# Reading a minibinder's interface with the ribonuclease VapC

The starting design is a helical minibinder of 90 residues that lies against the bacterial ribonuclease VapC.

Target sequence: MWLLDTMVISEMRRQAPDTQVVSWLSSAPENSLYLSVVTISEIQRGIVRQRDKDSLFAERLRHWLDTLLKNYADRILPVTPEIACRWGELSAAAGHDGGDVIIAATALQHGLTVVTRNERHYKPFQVAILNPYKHRLPQQIPPGLKE

Starting binder sequence: NEYNEKQLKENKRFFRTAERKGKELKEAGDREGLIKIYEDALEYTEYKIRLQKVLLPMGMPENKPAYKKIIRQLEKGYKEVAKKLKKAKQ

Structure prediction before any mutation:
Amino acid sequence: MWLLDTMVISEMRRQAPDTQVVSWLSSAPENSLYLSVVTISEIQRGIVRQRDKDSLFAERLRHWLDTLLKNYADRILPVTPEIACRWGELSAAAGHDGGDVIIAATALQHGLTVVTRNERHYKPFQVAILNPYKHRLPQQIPPGLKE
Amino acid sequence: NEYNEKQLKENKRFFRTAERKGKELKEAGDREGLIKIYEDALEYTEYKIRLQKVLLPMGMPENKPAYKKIIRQLEKGYKEVAKKLKKAKQ
Repeated sequence: MWLLDTMVISEMRRQAPDTQVVSWLSSAPENSLYLSVVTISEIQRGIVRQRDKDSLFAERLRHWLDTLLKNYADRILPVTPEIACRWGELSAAAGHDGGDVIIAATALQHGLTVVTRNERHYKPFQVAILNPYKHRLPQQIPPGLKE
Repeated sequence: NEYNEKQLKENKRFFRTAERKGKELKEAGDREGLIKIYEDALEYTEYKIRLQKVLLPMGMPENKPAYKKIIRQLEKGYKEVAKKLKKAKQ
């Protein structure tokens, strides 16, 4: 069971997403993929910041966020009191506070593996980690079918 | 968008290349090579379909019609190559 960090889900909105990430996601059962409510907050913050730079792009990002909320409605994990307690413990031990601390607390509470590019950010929390950017090479056009 | 148009063009070239190389192998009487080229084409096409299907629920919604068009293209090509593979095995 997998908890996607904000960077990994944001990869999927790119015009040309990283093929290794897409390949890994294609191998995982769809119902095994979870998001934190913190990821929703981080995406919304990016939309607000983008509004002053490119309002049309910010509107497209808003539509994208609405699609995620609809498609993942039952797989967006809230920050419960139990998660909040674990978050406080991790923050105190790490000496900082941020979205990665909350995502790690969520993953530990639910027994999930964090799917992230930023392994170094999560190692101090001793949560299970998978980096899809290094997990599997994408399939190439078979040599006999190259032009 | 530019990425999706590139995918359609690349996929079209892929199936055209599979057809051309298949004809060459058939003319050469290389039945094992013919079966191999079609099996490899089907496997790669299945992979491409899986990648595109991941994009439907997670990608930008304005790209969804293009993703569906690419999937339909790949599924059509899959059916055509699968028929040729079945015939080659006979």

The binder's first helix and the early part of its second meet the target's C-terminal tail, from Pro138 to Glu147. The rest of the second helix crosses target helices bearing Met12, Val22 and Leu25, while the following loop and the start of the third helix lie by the target's Arg60 and Trp64.

All structures and binding effects described here are computed, and none has been measured. Each mutant is built on the incumbent, the best design so far, and compared with it. Mutated positions always belong to the binder.

## 1. What happens with histidine in place of Glu43 and leucine in place of Glu62?

The pair is predicted to be neutral, so the starting design remains the incumbent. In the second helix, His43 hydrogen-bonds to the target's Gln139, which glutamate only grazed. In the third, Leu62 still touches the target's Arg60 but cannot form the salt bridge. Gain and loss may cancel, or both may be minor.

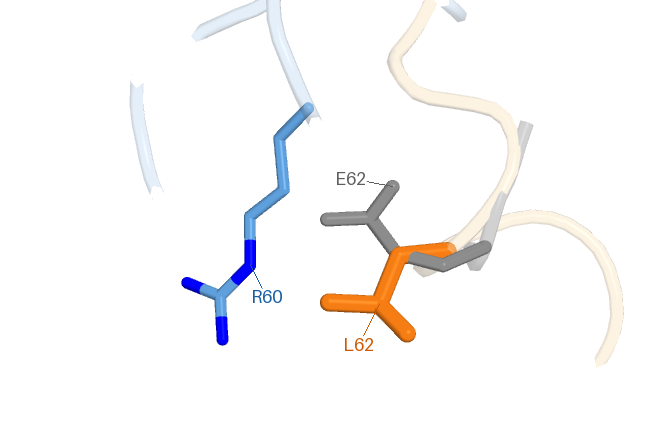
Leucine in place of Glu62 beside target Arg60, with the old side chain gray, the new one orange and target residues blue. Dashes in these pictures mark polar contacts in a single prediction; only those that persist from model to model count as bonds in the text.

## 2. How does glutamate in place of Met60 fare?

Computed binding holds level, and methionine stays. Glutamate keeps this loop position against the target's Arg13, Arg60 and Trp64 and forms salt bridges with both arginines. However, the binder's Glu62 loses its own bridge to Arg60, so the charge pairing may be partly just rearranged.

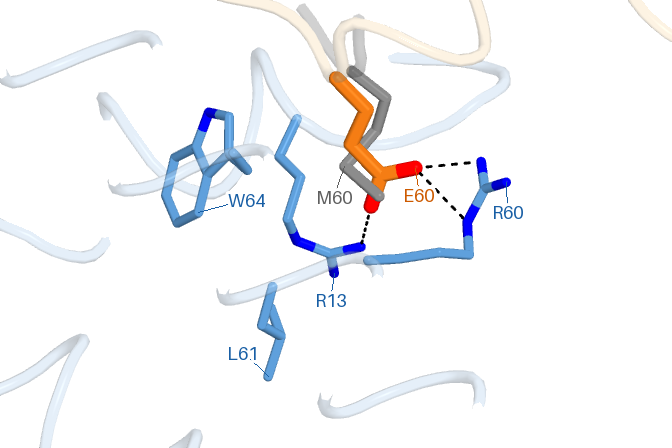
Glutamate in place of Met60, with target Arg13, Arg60, Leu61 and Trp64.

## 3. What does arginine in place of Tyr47 do?

The prediction hardly moves, and tyrosine is retained. From the second helix, arginine still rests on the target's Pro138 and Gln139, though the hydrogen bond to the Gln139 backbone disappears. Its long stem plausibly substitutes for the ring.

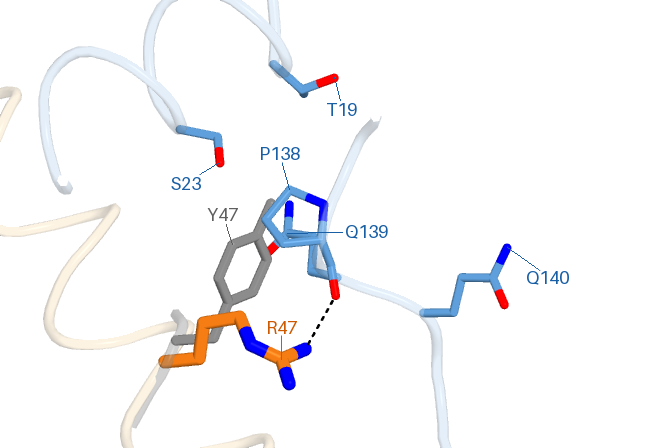
Arginine in place of Tyr47, with target Ser23, Pro138 and Gln139.

## 4. What follows from leucine in place of Val54?

Computed binding goes down sharply, and the mutant is dropped. Valine, in the second helix, sits against the target's Val22, Leu25 and Ser26; with leucine, no reliable complex emerges. The site may depend on valine's compact shape, since both side chains are hydrophobic.

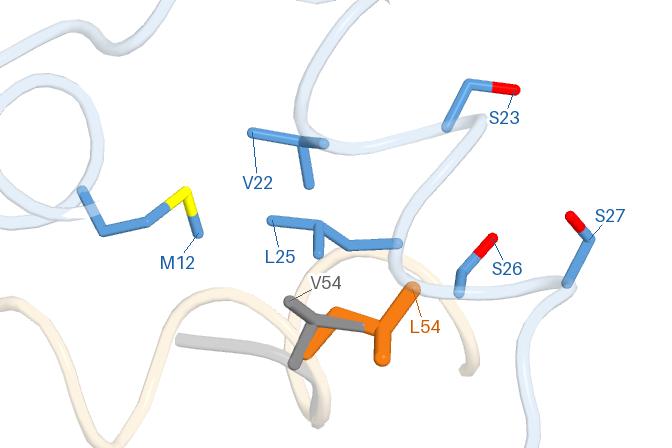
Leucine in place of Val54, overlaid on the earlier design's pose near target Val22, Leu25 and Ser26.

## 5. How do alanine in place of Asp40 and aspartate in place of Tyr47 perform?

This mutant comes out far behind in the prediction and is discarded. Asp40 had touched the target's Pro142, and Tyr47 its Pro138 and Gln139, but the new binder cannot be placed with confidence. Shortening both side chains may leave the target's tail unsupported, though their separate effects are unknown.

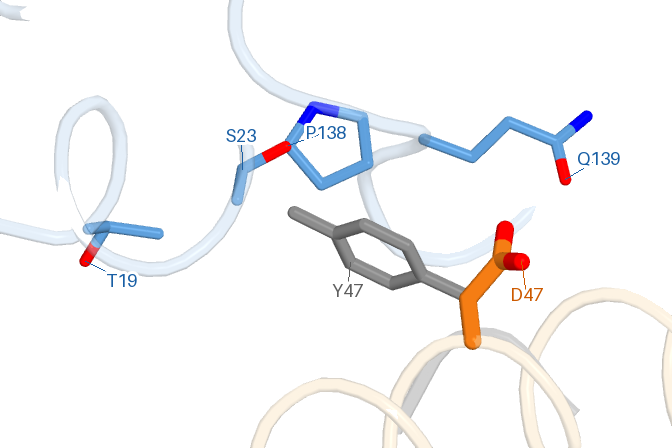
Aspartate in place of Tyr47, with target Ser23, Pro138 and Gln139.

## 6. What about glutamine in place of Tyr3 and histidine in place of Arg20?

The two are predicted to make little difference and are not kept. In the first helix, Tyr3 lay on the target's Gln15 and Ala16, whereas glutamine only brushes Gln15. Histidine loses Arg20's faint contact with the target's Glu147. Both positions seem peripheral.

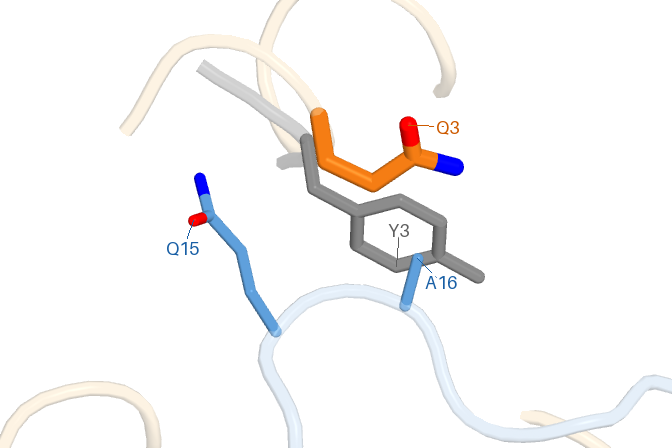
Glutamine in place of Tyr3, with target Gln15 and Ala16.

## 7. Does leucine in place of Arg16 matter?

The mutant is on a par with the incumbent by the score, so arginine stays. Neither side chain at this first-helix position touches the target consistently, which fits the result.

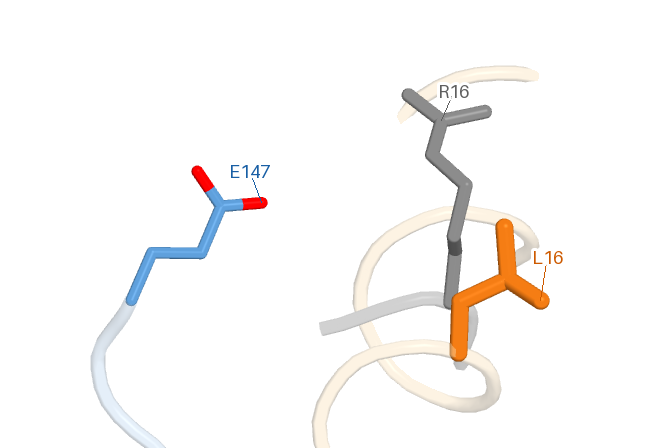
Leucine in place of Arg16, with target Glu147.

## 8. What comes of isoleucine in place of Leu51 and tryptophan in place of Glu62?

The mutant is predicted to bind much more weakly and is set aside. Leu51, in the second helix, had covered the target's Val22 and Ser23, and Glu62 had paired with its Arg60. No dependable model of the complex remains. Isoleucine's branching or tryptophan's bulk could be responsible; the lost salt bridge alone seems unlikely to be, given mutant 1.

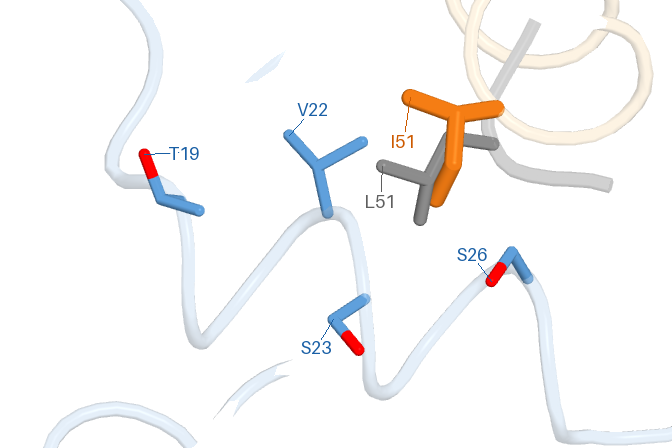
Isoleucine in place of Leu51, with target Val22, Ser23 and Ser26.

## 9. How do glutamate in place of Tyr3 and isoleucine in place of Leu56 fare?

Computed binding goes up, and this mutant becomes the incumbent. Glu3 keeps tyrosine's contact with the target's Ala16 but not with Gln15. Position 56, in the second helix, has no lasting target contact before or after. The contacts do not explain the gain, and neither mutation can be credited alone.

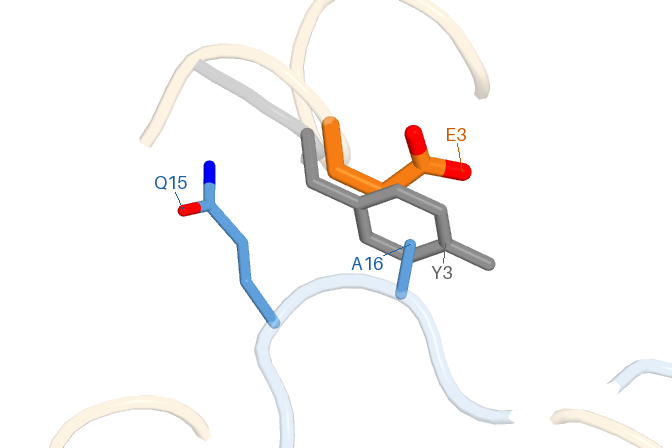
Glutamate in place of Tyr3, with target Gln15 and Ala16.

## 10. What happens with phenylalanine in place of Met58 and glycine in place of Met60?

The combination is predicted to be deleterious, and both methionines stay. At the end of the second helix, Phe58 still reaches the target's Ile9, Met12 and Tyr72 but loses Leu25. Gly60 gives up the target's Arg13, Arg60, Leu61 and Trp64, and the binder's Glu62 loses its salt bridge. A rigid ring may fit poorly, and removing the neighboring side chain probably costs packing.

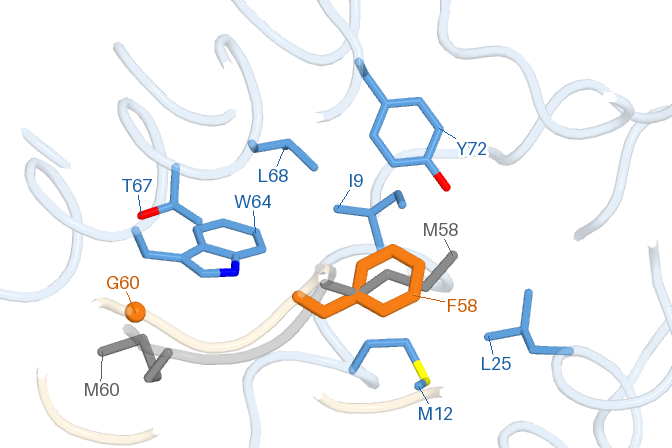
Phenylalanine in place of Met58 and glycine in place of Met60, with target Ile9, Met12, Leu25, Trp64 and Tyr72.

## 11. What is the effect of valine in place of Lys21 and tyrosine in place of Val54?

The mutant is inferior by the score and goes no further. In the first helix, valine cannot make lysine's hydrogen bonds to the backbone of the target's Gly144 and Lys146. Tyr54 keeps the target's Leu25 and Ser26, but the binder's Met58 comes away from target Ile9, Met12 and Leu25. The ring may prop the helices apart, although either mutation could cause the decline.

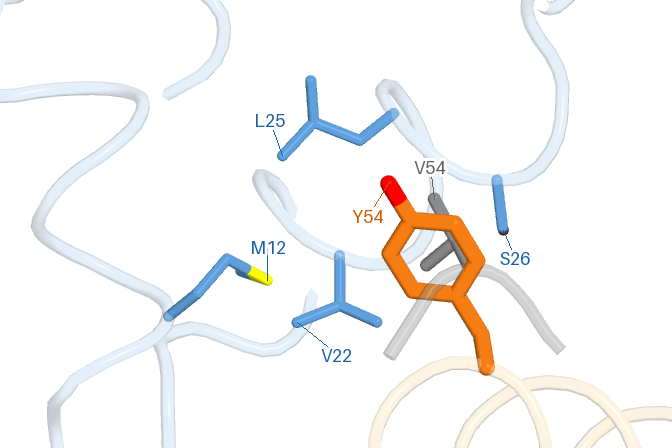
Tyrosine in place of Val54, with target Met12, Val22, Leu25 and Ser26.

## 12. How do valine in place of Thr17 and tyrosine in place of Thr45 perform?

They come out ahead in the prediction, and both enter the incumbent. In the first helix, Val17 keeps threonine's contact with the target's Leu145 and adds Glu147, while the binder's Lys21 and Tyr47 each lose a hydrogen bond to the target backbone. Exchanging a hydroxyl for a methyl may suit the neighboring leucine. Position 45 has no persistent target contact either way, but an indirect contribution remains possible.

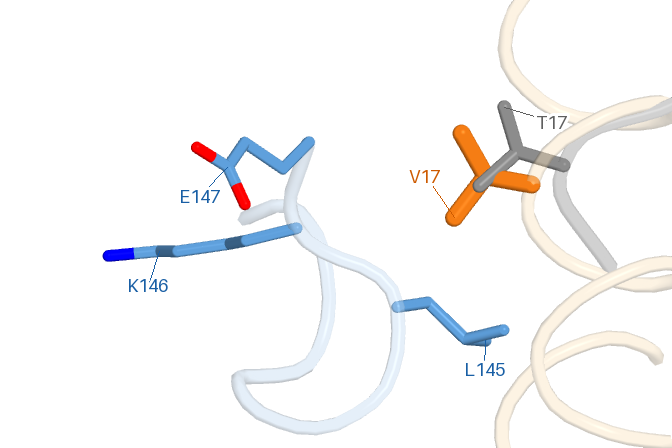
Valine in place of Thr17, with target Leu145, Lys146 and Glu147.

## 13. What does alanine in place of Met58 do?

Computed binding goes down, so methionine is retained. Alanine preserves the backbone hydrogen bond to the target's Trp64 and still touches Met12, but no longer reaches Ile9 or Leu25. This single mutation suggests that filling the hydrophobic pocket matters.

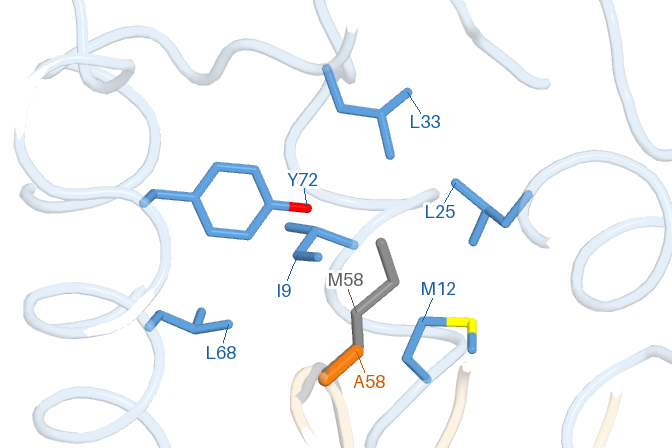
Alanine in place of Met58, with target Ile9, Met12, Leu25 and Tyr72.

## 14. How does arginine in place of Val54 fare?

This mutant is predicted to bind more weakly, and valine stays. Arginine keeps the target's Leu25 and Ser26, reaches Glu30 and hydrogen-bonds to the backbone of Leu25 and Ala28. Those additions do not account for a decline. Accommodating a long, charged side chain in a site suited to valine may cost more than they return.

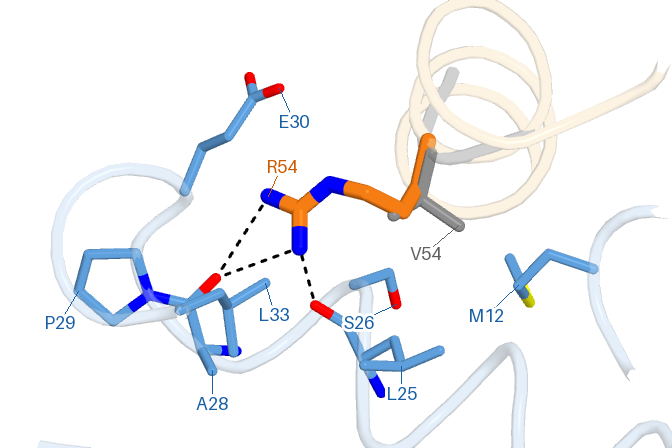
Arginine in place of Val54, with target Leu25, Ser26, Ala28 and Glu30.

## 15. Does leucine in place of Asp40 make a difference?

It is predicted to be neutral and is not adopted. Both side chains rest on the target's Pro142 from the second helix, so this contact appears indifferent to charge.

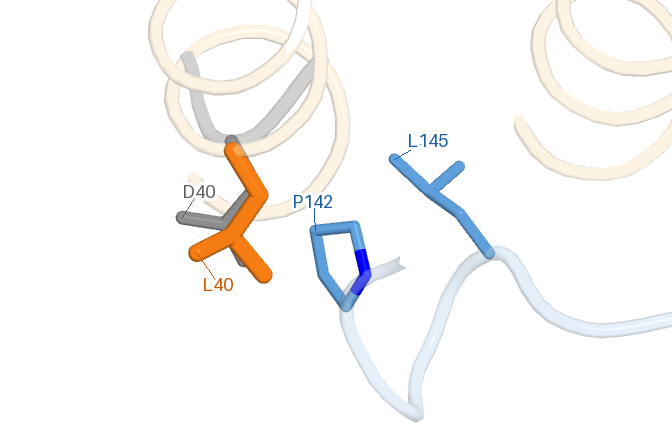
Leucine in place of Asp40, with target Pro142 and Leu145.

## 16. What follows from arginine in place of Pro57?

The mutant is superior by the score and takes over as incumbent. Near the end of the second helix, arginine keeps the backbone hydrogen bond to the target's Asn71 and adds a salt bridge to Glu30. The binder's Val54 and Leu55 also gain contacts with target Val22 and Pro17, respectively. The charge pair is a likely contributor, and removing proline may help the helix settle.

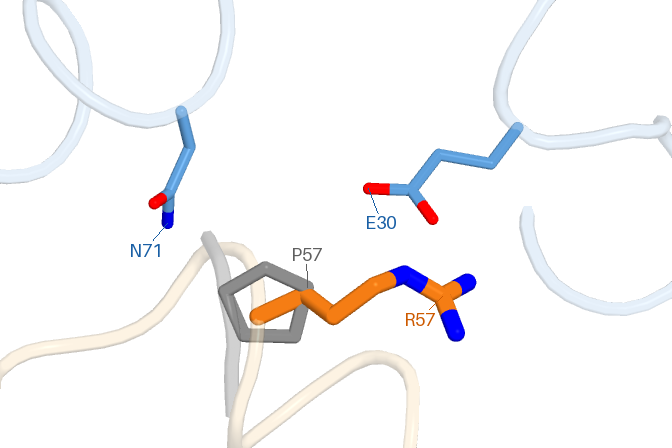
Arginine in place of Pro57, with target Glu30 and Asn71.

## 17. What happens with arginine in place of Met58 and lysine in place of Gly59?

The pair is predicted to be strongly deleterious and is rejected, with no trustworthy binding arrangement found. Met58 had nestled among the target's Met12, Leu25 and Tyr72, while Gly59, in the loop, skimmed Met12 and Trp64. Burying a charge, crowding the turn, or both could explain the result.

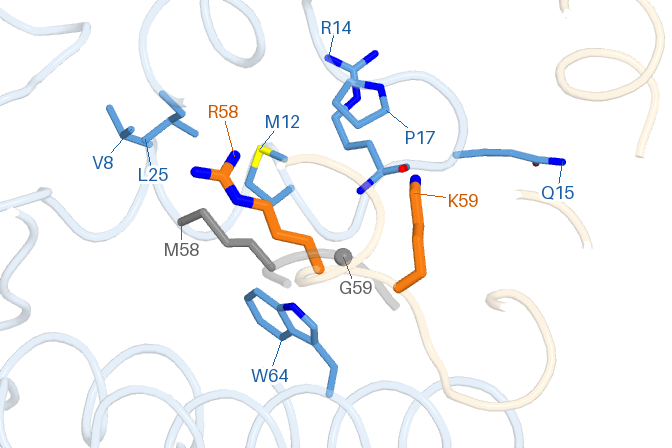
Arginine in place of Met58 and lysine in place of Gly59, overlaid on the earlier design's pose near target Met12, Leu25 and Trp64.

## 18. What about leucine in place of Ile37 and glutamine in place of Tyr44?

Computed binding is essentially unchanged, and the incumbent stands. In the second helix, Leu37 keeps the target's Gly144 and Leu145. Gln44 trades tyrosine's packing on target Gln140 for a hydrogen bond to its backbone and a contact with Pro142. The binder's Arg13 loses its salt bridge to target Glu147, possibly offsetting any gain.

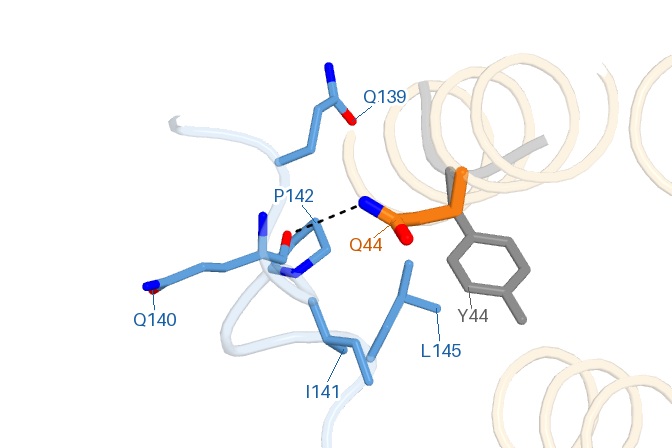
Glutamine in place of Tyr44, with target Gln140, Ile141 and Pro142.

## 19. How do phenylalanine in place of Asp40 and glutamate in place of Met60 fare?

The prediction is about even, so neither is carried forward. Phe40 spreads along the target's tail from Gln139 to Pro143, where aspartate touched only Pro142. Glu60 again pairs with the target's Arg13 and Arg60 but loses Leu61, and the binder's Arg13 parts from target Glu147. A broader contact need not raise predicted affinity.

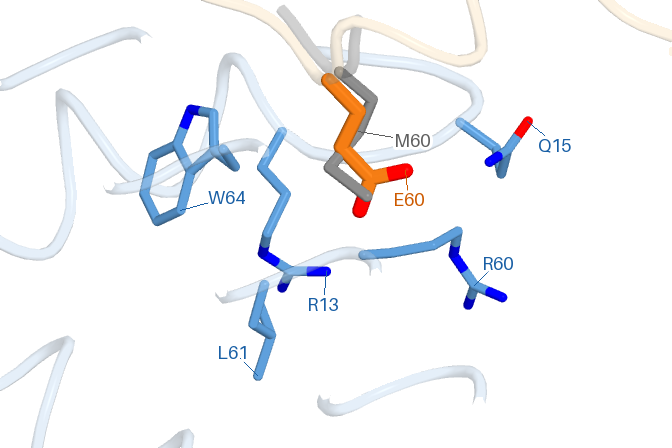
Glutamate in place of Met60, with target Arg13, Arg60, Leu61 and Trp64.

## The best design and what VapC wants from a binder

Mutant 16 is the best overall. It carries Glu3, Val17, Tyr45, Ile56 and Arg57, has a confidently modelled interface, and comes out far ahead of the starting design in the prediction.

Final binder sequence: NEENEKQLKENKRFFRVAERKGKELKEAGDREGLIKIYEDALEYYEYKIRLQKVLIRMGMPENKPAYKKIIRQLEKGYKEVAKKLKKAKQ

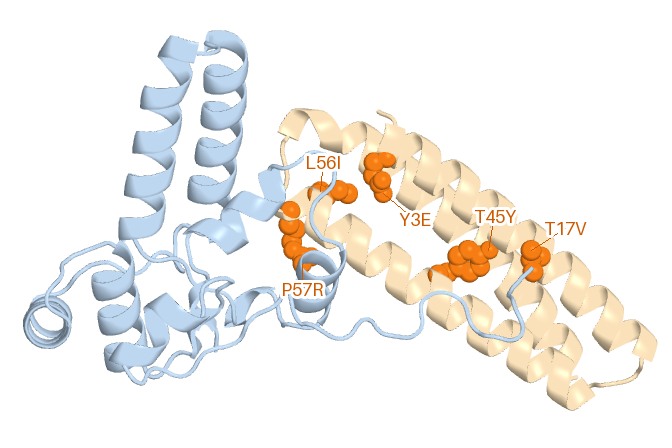
The final complex, with the target pale blue, the binder pale orange and side chains that differ from the start as orange spheres.

The predictions favor a closely fitted hydrophobic center: compact valine at binder position 54 against the target's Val22, Leu25 and Ser26, and flexible methionine at 58 among its Met12, Leu25 and Tyr72. Beside these, they favor arginine at 57, facing the target's Glu30. Binder Leu51 and Gly59 are worth keeping, though each was changed only alongside another mutation. Position 60 accepts methionine or glutamate, both able to reach the target's arginines and Trp64.

Along the target's tail, the predictions support valine at binder position 17 by Leu145, lysine at 21 for backbone hydrogen bonding, and a long side chain such as tyrosine or arginine at 47. The evidence for 17 and 21 comes from paired mutations. Position 40 tolerates aspartate, leucine or phenylalanine.

The predictions argue against enlarging Val54, trimming Met58, and combinations that put a ring or a charge at 58 or shorten 40 and 47 together. Extra contacts appear useful only when the hydrophobic center still fits.